# A minibinder for a DUF4402 domain, substitution by substitution

The starting design was a 73-residue minibinder modelled against a DUF4402 domain-containing protein from Burkholderiales.

Target sequence: MRGLTRHRALAALLLVASAAAPGQTLVNNGALSFGAFTAGSGGTVSVSPGGARLKTGSVILVNQAGTASAAQFTITGTPSAVFVITLPADGTVFLTDGASGSMALNSFVSSPSGTGVLGGGGTQQINVGATLTVSNLQATGSYSGSFNVTVNYQ

Starting design: QQQLTTQGPIGAKQMPKRYHELVERLIELYKKKLAENGEEEDDDNFDYDAFEALVPDPTAEELEAMVKAAEAQ

In silico complex, binder last:
Amino acid sequence: MRGLTRHRALAALLLVASAAAPGQTLVNNGALSFGAFTAGSGGTVSVSPGGARLKTGSVILVNQAGTASAAQFTITGTPSAVFVITLPADGTVFLTDGASGSMALNSFVSSPSGTGVLGGGGTQQINVGATLTVSNLQATGSYSGSFNVTVNYQ
Amino acid sequence: QQQLTTQGPIGAKQMPKRYHELVERLIELYKKKLAENGEEEDDDNFDYDAFEALVPDPTAEELEAMVKAAEAQ
Repeated sequence: MRGLTRHRALAALLLVASAAAPGQTLVNNGALSFGAFTAGSGGTVSVSPGGARLKTGSVILVNQAGTASAAQFTITGTPSAVFVITLPADGTVFLTDGASGSMALNSFVSSPSGTGVLGGGGTQQINVGATLTVSNLQATGSYSGSFNVTVNYQ
Repeated sequence: QQQLTTQGPIGAKQMPKRYHELVERLIELYKKKLAENGEEEDDDNFDYDAFEALVPDPTAEELEAMVKAAEAQ
């Protein structure tokens, strides 16, 4: 009976995570992805903070060719601390295909929205969504860009 | 007090030209069918959601087959 009991006990011990000393960090853990789509004659693609994807206009979503996701950030600091979230303004963030193709992002949103509170463990996840504008005659290909999230502790 | 700023990546994919052309062709054929039935007035009123419900998440191969079948009508 030695191997069964000891095997399970050892596995449980390997899952003990050490807590980091209190400190303020903001880390990106996941990209904002609009997934794959065909533009048609244009419209929008939206990703909610919960990861739901919606479209408007003549855009057709293609789930099998890519995965959509909200951006994920982790803020750490003093338990119960309050923080304020700042997201990019409309029309200030763009994706590019590295050539003539460009798409603007608007309506950045997060969960928690506006303000948040660190949990008892001194961490909080921030999920970020946005709306992508897709033009008529949008160039095909892979598009990329980046955006900033700013947090201010209370 | 303290301000932290972190950058996150963003991605999107506009499907290859072949895929886009197949979708456009299928929409053209669907619009033609609606017009033959007296149901389509103009492109500004086209119901893309109704079209998408008929053609859910197709592969390029499925689109090719659908276009071929519709053209044979």

Binder residues 2 to 13 formed a strand lying between target strands, hydrogen-bonding through its backbone to the stretches from Tyr143 to Tyr153 and Leu32 to Phe37. Two binder helices and their adjoining loops rested near the target's Thr38 and residues 55 to 64.

All structures here were predicted, and every binding outcome was computed from them rather than measured. Each design was compared with the baseline, the best design up to that point.

## Design 1: Glu52 to Asn

The model suggested that Glu52 to Asn hindered recognition of the target. On the binder's second helix, Glu52 had formed a salt bridge with target Lys55, leaned on Ile60 and hydrogen-bonded to the Leu61 backbone. The shorter, neutral Asn only grazed Lys55 and Ile60, and binder Pro58 lost its bond to target Gln64. This general loosening probably explained the decline.

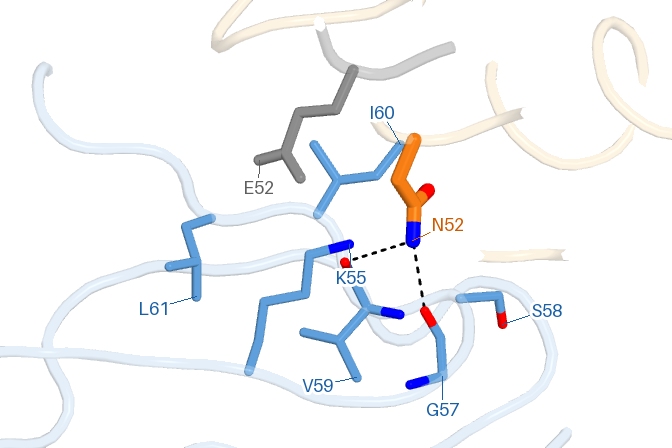
Glu52 to Asn near target Lys55, Ile60 and Leu61, with the old side chain gray, the new one orange and target residues blue. The close-ups each come from a single predicted structure, whose polar contacts are dashed; some don't hold up in repeat predictions, and the text doesn't count them.

## Design 2: His20 to Gln, Tyr48 to Phe, Pro58 to Ala

With His20 to Gln, Tyr48 to Phe and Pro58 to Ala, predicted binding rose. Gln20, on the first helix, touched target Thr38 instead of Gly40. Phe48, lacking tyrosine's hydroxyl, kept target Ser58 and added the nonpolar Ile60, while Ala58 preserved the backbone bond to Gln64. No single substitution could be credited, and all three entered the baseline.

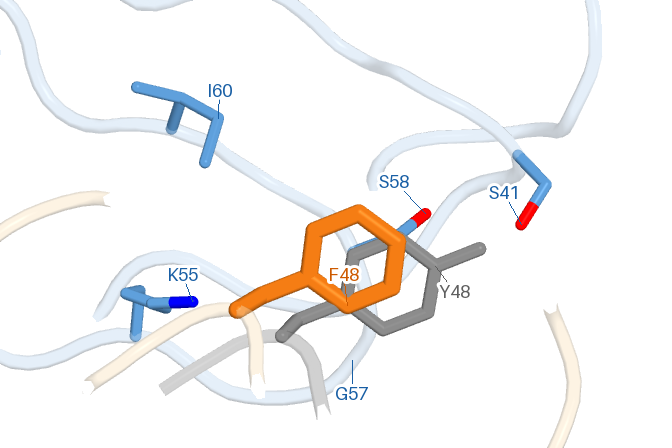
Tyr48 to Phe beside target Lys55, Ser58 and Ile60.

## Design 3: Gly8 to Ala

Gly8 to Ala left computed binding about level. This strand position kept its backbone bond to target Phe147, and the new methyl group met Asn28, Phe73 and Phe147. There was apparently room for it but little reward, so Gly8 stayed.

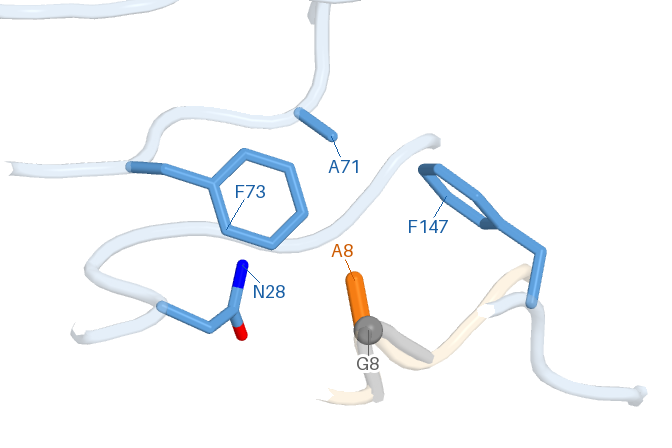
Gly8 to Ala among target Asn28, Phe73 and Phe147.

## Design 4: Lys13 to Tyr, Gln14 to Arg, Ala58 to Gly

After Lys13 to Tyr, Gln14 to Arg and Ala58 to Gly, the binder was expected to bind less tightly. Tyr13 added contacts with target Gly141 and Ser142. Arg14, just beyond the strand, reached target Phe37 and Tyr143 but lost the bond to the Ala39 backbone. Flexible Gly58 still bonded to target Gln64, although neighbouring Asp57 lost its bond to Asn63. The cost could not be traced to one substitution.

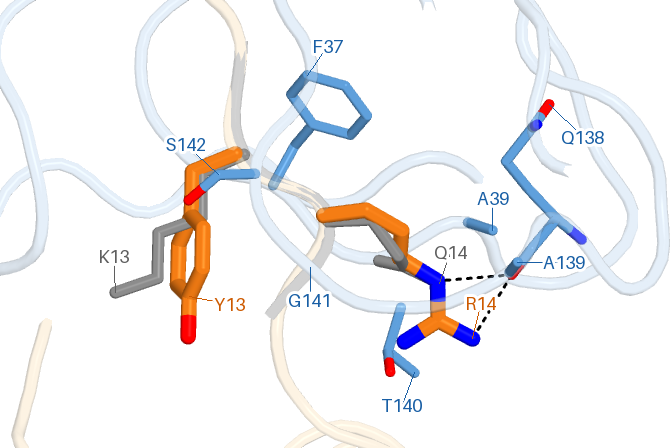
Gln14 to Arg and Lys13 to Tyr near target Phe37, Ala39, Gln138 and Ser142.

## Design 5: Leu4 to Tyr, Gln14 to Asn, Val23 to Glu

Leu4 to Tyr, Gln14 to Asn and Val23 to Glu made a far poorer predicted binder. Tyr4 gained a hydrogen bond to target Gln24 but lost Thr25, while Asn14 still bonded to the Ala39 and Gln138 backbones. Glu23 put a charge where valine had lain near target Ile60, and binder Met15 lost Thr38 and Val62. Polar groups at nonpolar sites may have hurt, though none was tested alone.

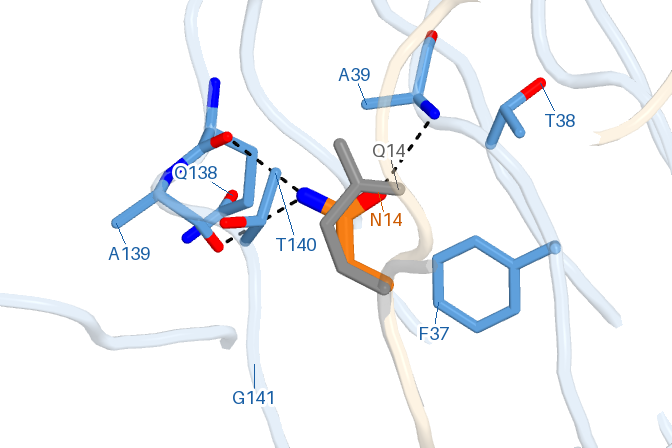
Gln14 to Asn near target Ala39, Gln138, Ala139 and Thr140.

## Design 6: Pro56 to Ile

Modelling indicated that Pro56 to Ile enhanced recognition. This loop proline had made no lasting target contact. Isoleucine settled against target Leu61, Val62 and Asn63 and formed a backbone hydrogen bond with Asn63. Unlike proline, it has a backbone NH to donate, and that, with its larger nonpolar surface, plausibly explained the gain. Ile56 joined the baseline.

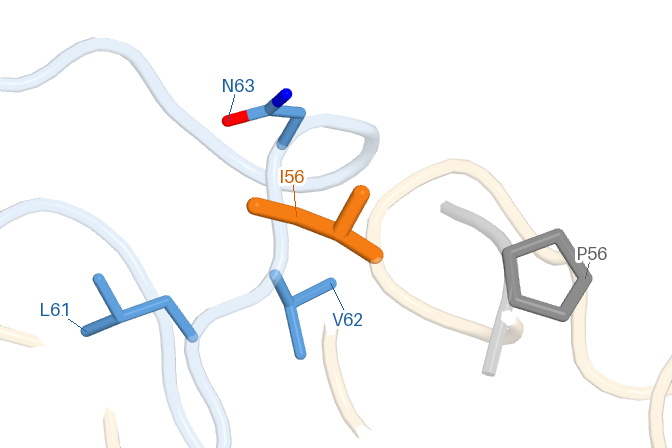
Pro56 to Ile beside target Leu61, Val62 and Asn63, with the old binder laid onto the new pose.

## Design 7: Ala12 to Phe

With Ala12 to Phe, modelled binding dropped sharply. Alanine had sat against target Phe37, and the ring additionally reached Phe34, Met103 and Tyr143. However, binder Lys13 lost its backbone bond to Phe37. The bulk probably disturbed the strand pairing, outweighing the added hydrophobic contact.

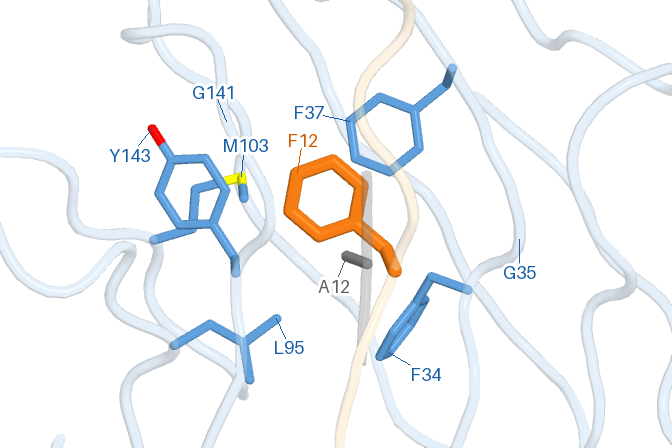
Ala12 to Phe among target Phe34, Phe37, Met103 and Tyr143.

## Design 8: Pro9 to Lys, Phe48 to Tyr

Pro9 to Lys with Phe48 to Tyr left predicted binding flat. Lys9 gave up proline's contact with target Ala31 but kept the backbone bond to Leu32. Tyr48 touched target Ser58 and Ile60 just as Phe had, suggesting that either ring could serve. The baseline was unchanged.

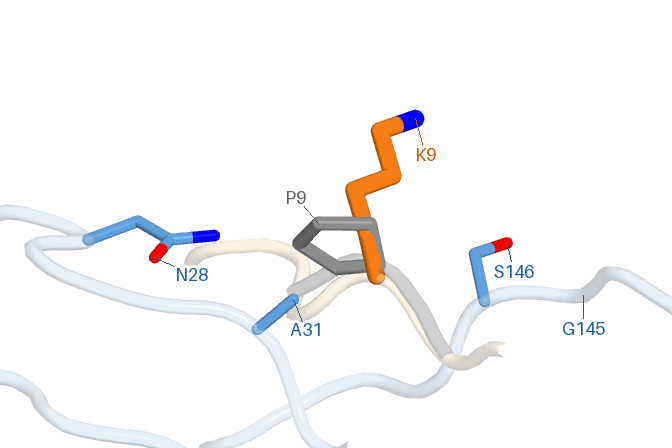
Pro9 to Lys near target Asn28 and Ala31.

## Design 9: Lys13 to Arg

Following Lys13 to Arg, the binder was expected to bind about as tightly as the baseline. Both long, positive residues touched target Ala36 and paired with Gly35 and Phe37 through the backbone, which likely mattered more than the side chain. Nearby contacts with target Thr140 disappeared without evident cost, and Lys13 stayed.

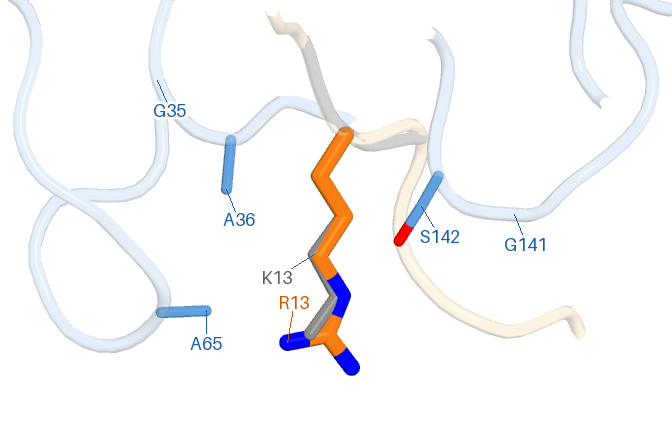
Lys13 to Arg beside target Gly35 and Ala36.

## Design 10: Ala12 to Leu, Glu52 to Asp, Ile56 to Leu

Ala12 to Leu, Glu52 to Asp and Ile56 to Leu gave a much poorer predicted binder. The model could not place it reliably, so its contacts offered no explanation. Crowding at position 12 would fit the phenylalanine result, but shortening the acid at 52 or reshaping residue 56 could also have contributed.

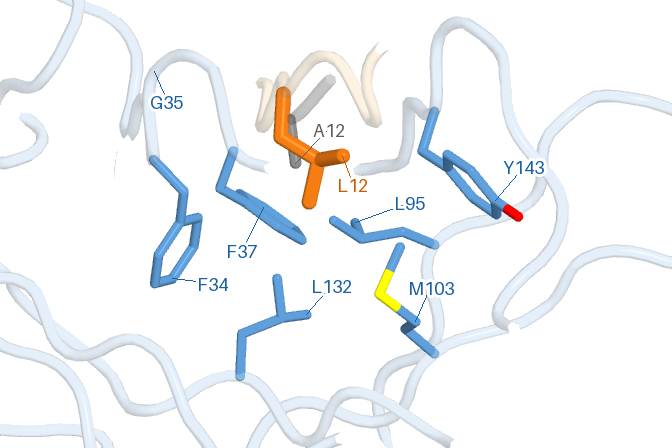
Ala12 to Leu with target Phe34, Phe37, Met103 and Tyr143.

## Design 11: Thr6 to Ile, Lys13 to Tyr, Gln14 to Ile

In the model, Thr6 to Ile, Lys13 to Tyr and Gln14 to Ile scarcely affected recognition. Ile6 kept target Leu26, Val27 and Phe73 as neighbours but lost threonine's bond to the Leu26 backbone. Tyr13 again reached target Ser142. Ile14 traded side-chain hydrogen bonds for contact with target Phe37, Met103 and Tyr143. Nonpolar gains may have offset polar losses, and none of these was kept.

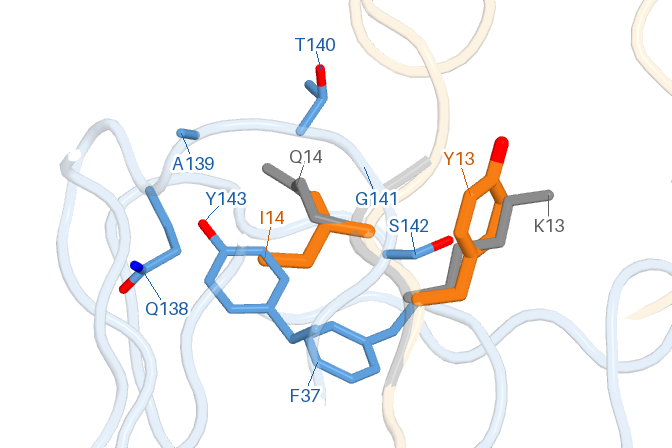
Gln14 to Ile and Lys13 to Tyr near target Phe37, Gln138, Ser142 and Tyr143.

## Design 12: Thr5 to Lys, Ala12 to Ile

With Thr5 to Lys and Ala12 to Ile, computed binding fell. Lys5 lost the hydrogen bond to target Thr150. Branched Ile12 touched target Phe37 and Tyr143, but the backbone bonds from position 12 to Tyr143 and from 13 to Phe37 both vanished. This again suggested crowding, although Lys5 might have shared the blame.

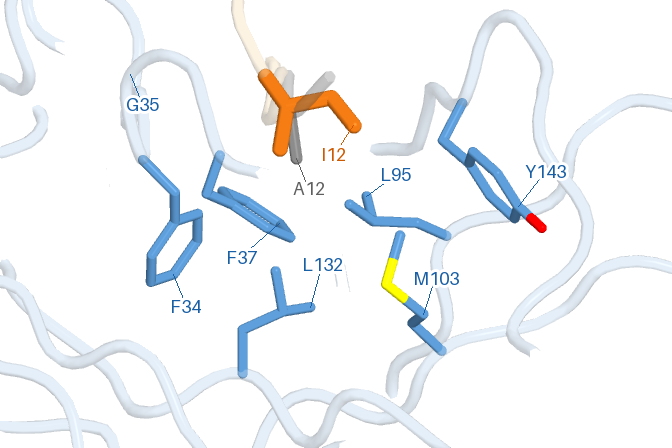
Ala12 to Ile among target Phe34, Phe37 and Tyr143.

## Design 13: Ile10 to Arg

Ile10 to Arg sent predicted binding far below the baseline. Isoleucine had nestled among target Leu32, Phe34, Leu95, Leu105 and Phe147. Arginine lost Phe34 and hydrogen-bonded to the Phe94 and Ser146 backbones, probably too little compensation for placing a charge in a hydrophobic pocket.

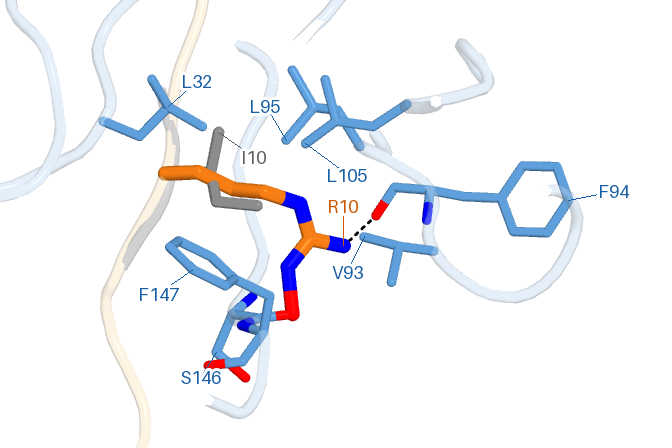
Ile10 to Arg among target Leu32, Phe94, Leu95, Leu105 and Phe147.

## Design 14: Ile10 to Tyr

After Ile10 to Tyr, the binder was expected to bind less tightly. Tyrosine also lost target Phe34 and bonded to the Phe94 and Ser146 backbones. Its lack of charge may have softened the penalty relative to arginine, but the pocket seemed to prefer a compact, wholly nonpolar residue.

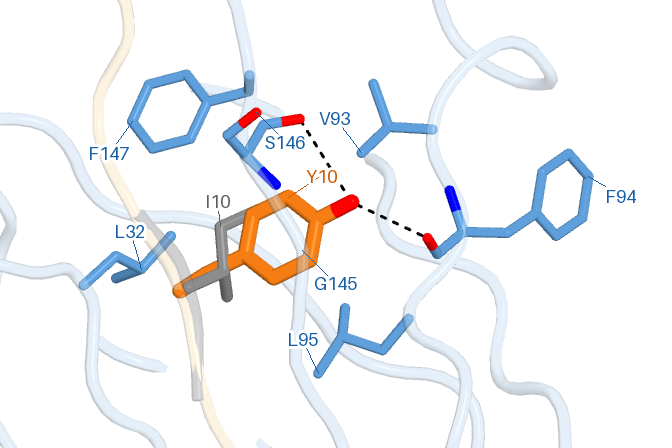
Ile10 to Tyr among target Leu32, Phe94, Leu95 and Phe147.

## Design 15: Gln2 to Glu, Glu52 to Asn

Gln2 to Glu with Glu52 to Asn made a better predicted binder, and both entered the baseline. Glu2, at the start of the strand, added a hydrogen bond to target Gln24. Asn52 lacked the salt bridge but, unlike in design 1, stayed against target Lys55, Ile60 and Leu61 and kept the Leu61 backbone bond. Substitutions adopted since then, perhaps Ile56, may have steadied this region. Whether Asn52 helped or was merely tolerated remained unclear.

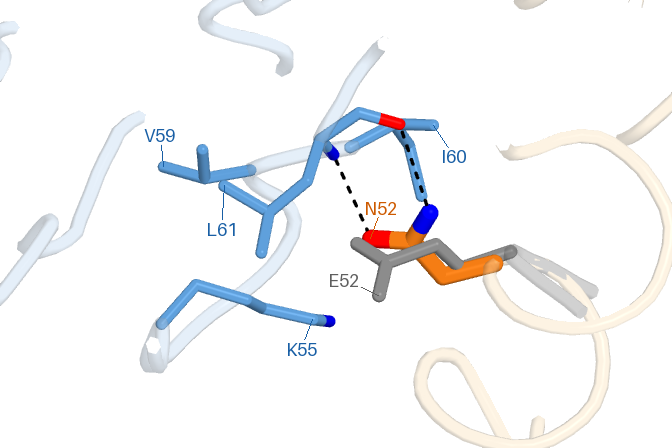
Glu52 to Asn beside target Lys55, Ile60 and Leu61.

## Design 16: Tyr19 to Gly

The model suggested that Tyr19 to Gly weakened recognition. The ring had extended from the first helix to target Thr38 and Val62, whereas glycine only brushed Thr38. Losing that surface was the likely cause, and glycine may also have destabilized the helix.

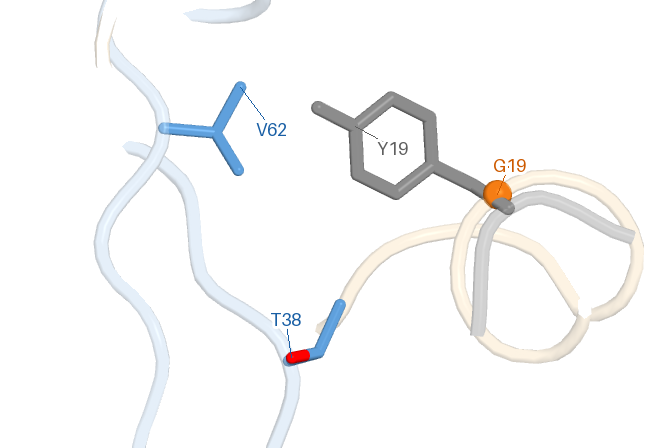
Tyr19 to Gly near target Thr38 and Val62.

## Design 17: Asp49 to Glu

With Asp49 to Glu, predicted binding held roughly steady. The longer acid, on the second helix, lost the salt bridge and made only slight contact with target Lys55. That ion pair apparently contributed little, and Asp49 stayed.

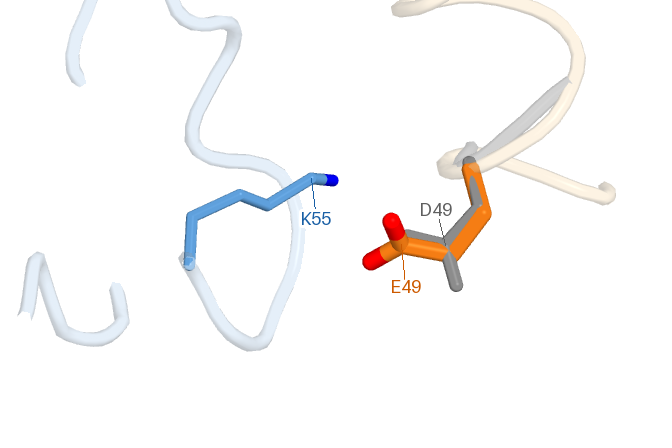
Asp49 to Glu near target Lys55.

## What the predictions favored

The best overall was design 15, with a confidently modelled interface and far better predicted binding than the start. It carried Gln2 to Glu, His20 to Gln, Tyr48 to Phe, Glu52 to Asn, Pro56 to Ile and Pro58 to Ala.

Final design: QEQLTTQGPIGAKQMPKRYQELVERLIELYKKKLAENGEEEDDDNFDFDAFNALVIDATAEELEAMVKAAEAQ

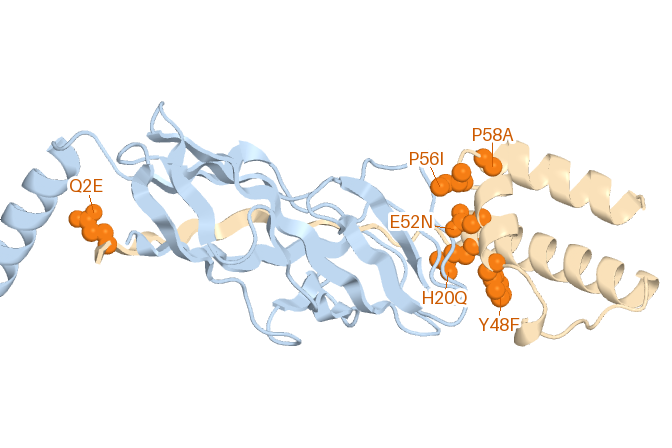
The final complex, with the target pale blue, the binder pale orange and side chains differing from the start as orange spheres.

The predictions favored a binder strand with unbroken backbone pairing, a compact hydrophobic Ile10 in the target's pocket and a small Ala12 beside target Phe37. Beyond the strand, they favored Tyr19 against target Thr38 and Val62, and a nonpolar residue with a free backbone NH at 56, next to target Leu61 and Asn63. Leu4, Val23, an acid at 2 and an aromatic ring at 48 were also supported, though only in combination with other substitutions.

Binder positions 8, 9 and 13 tolerated the changes tried, and salt bridges to target Lys55 appeared dispensable while residue 52 stayed seated. The predictions argued against bulk at 12, charge or a polar ring at 10, and stripping the side chain from 19.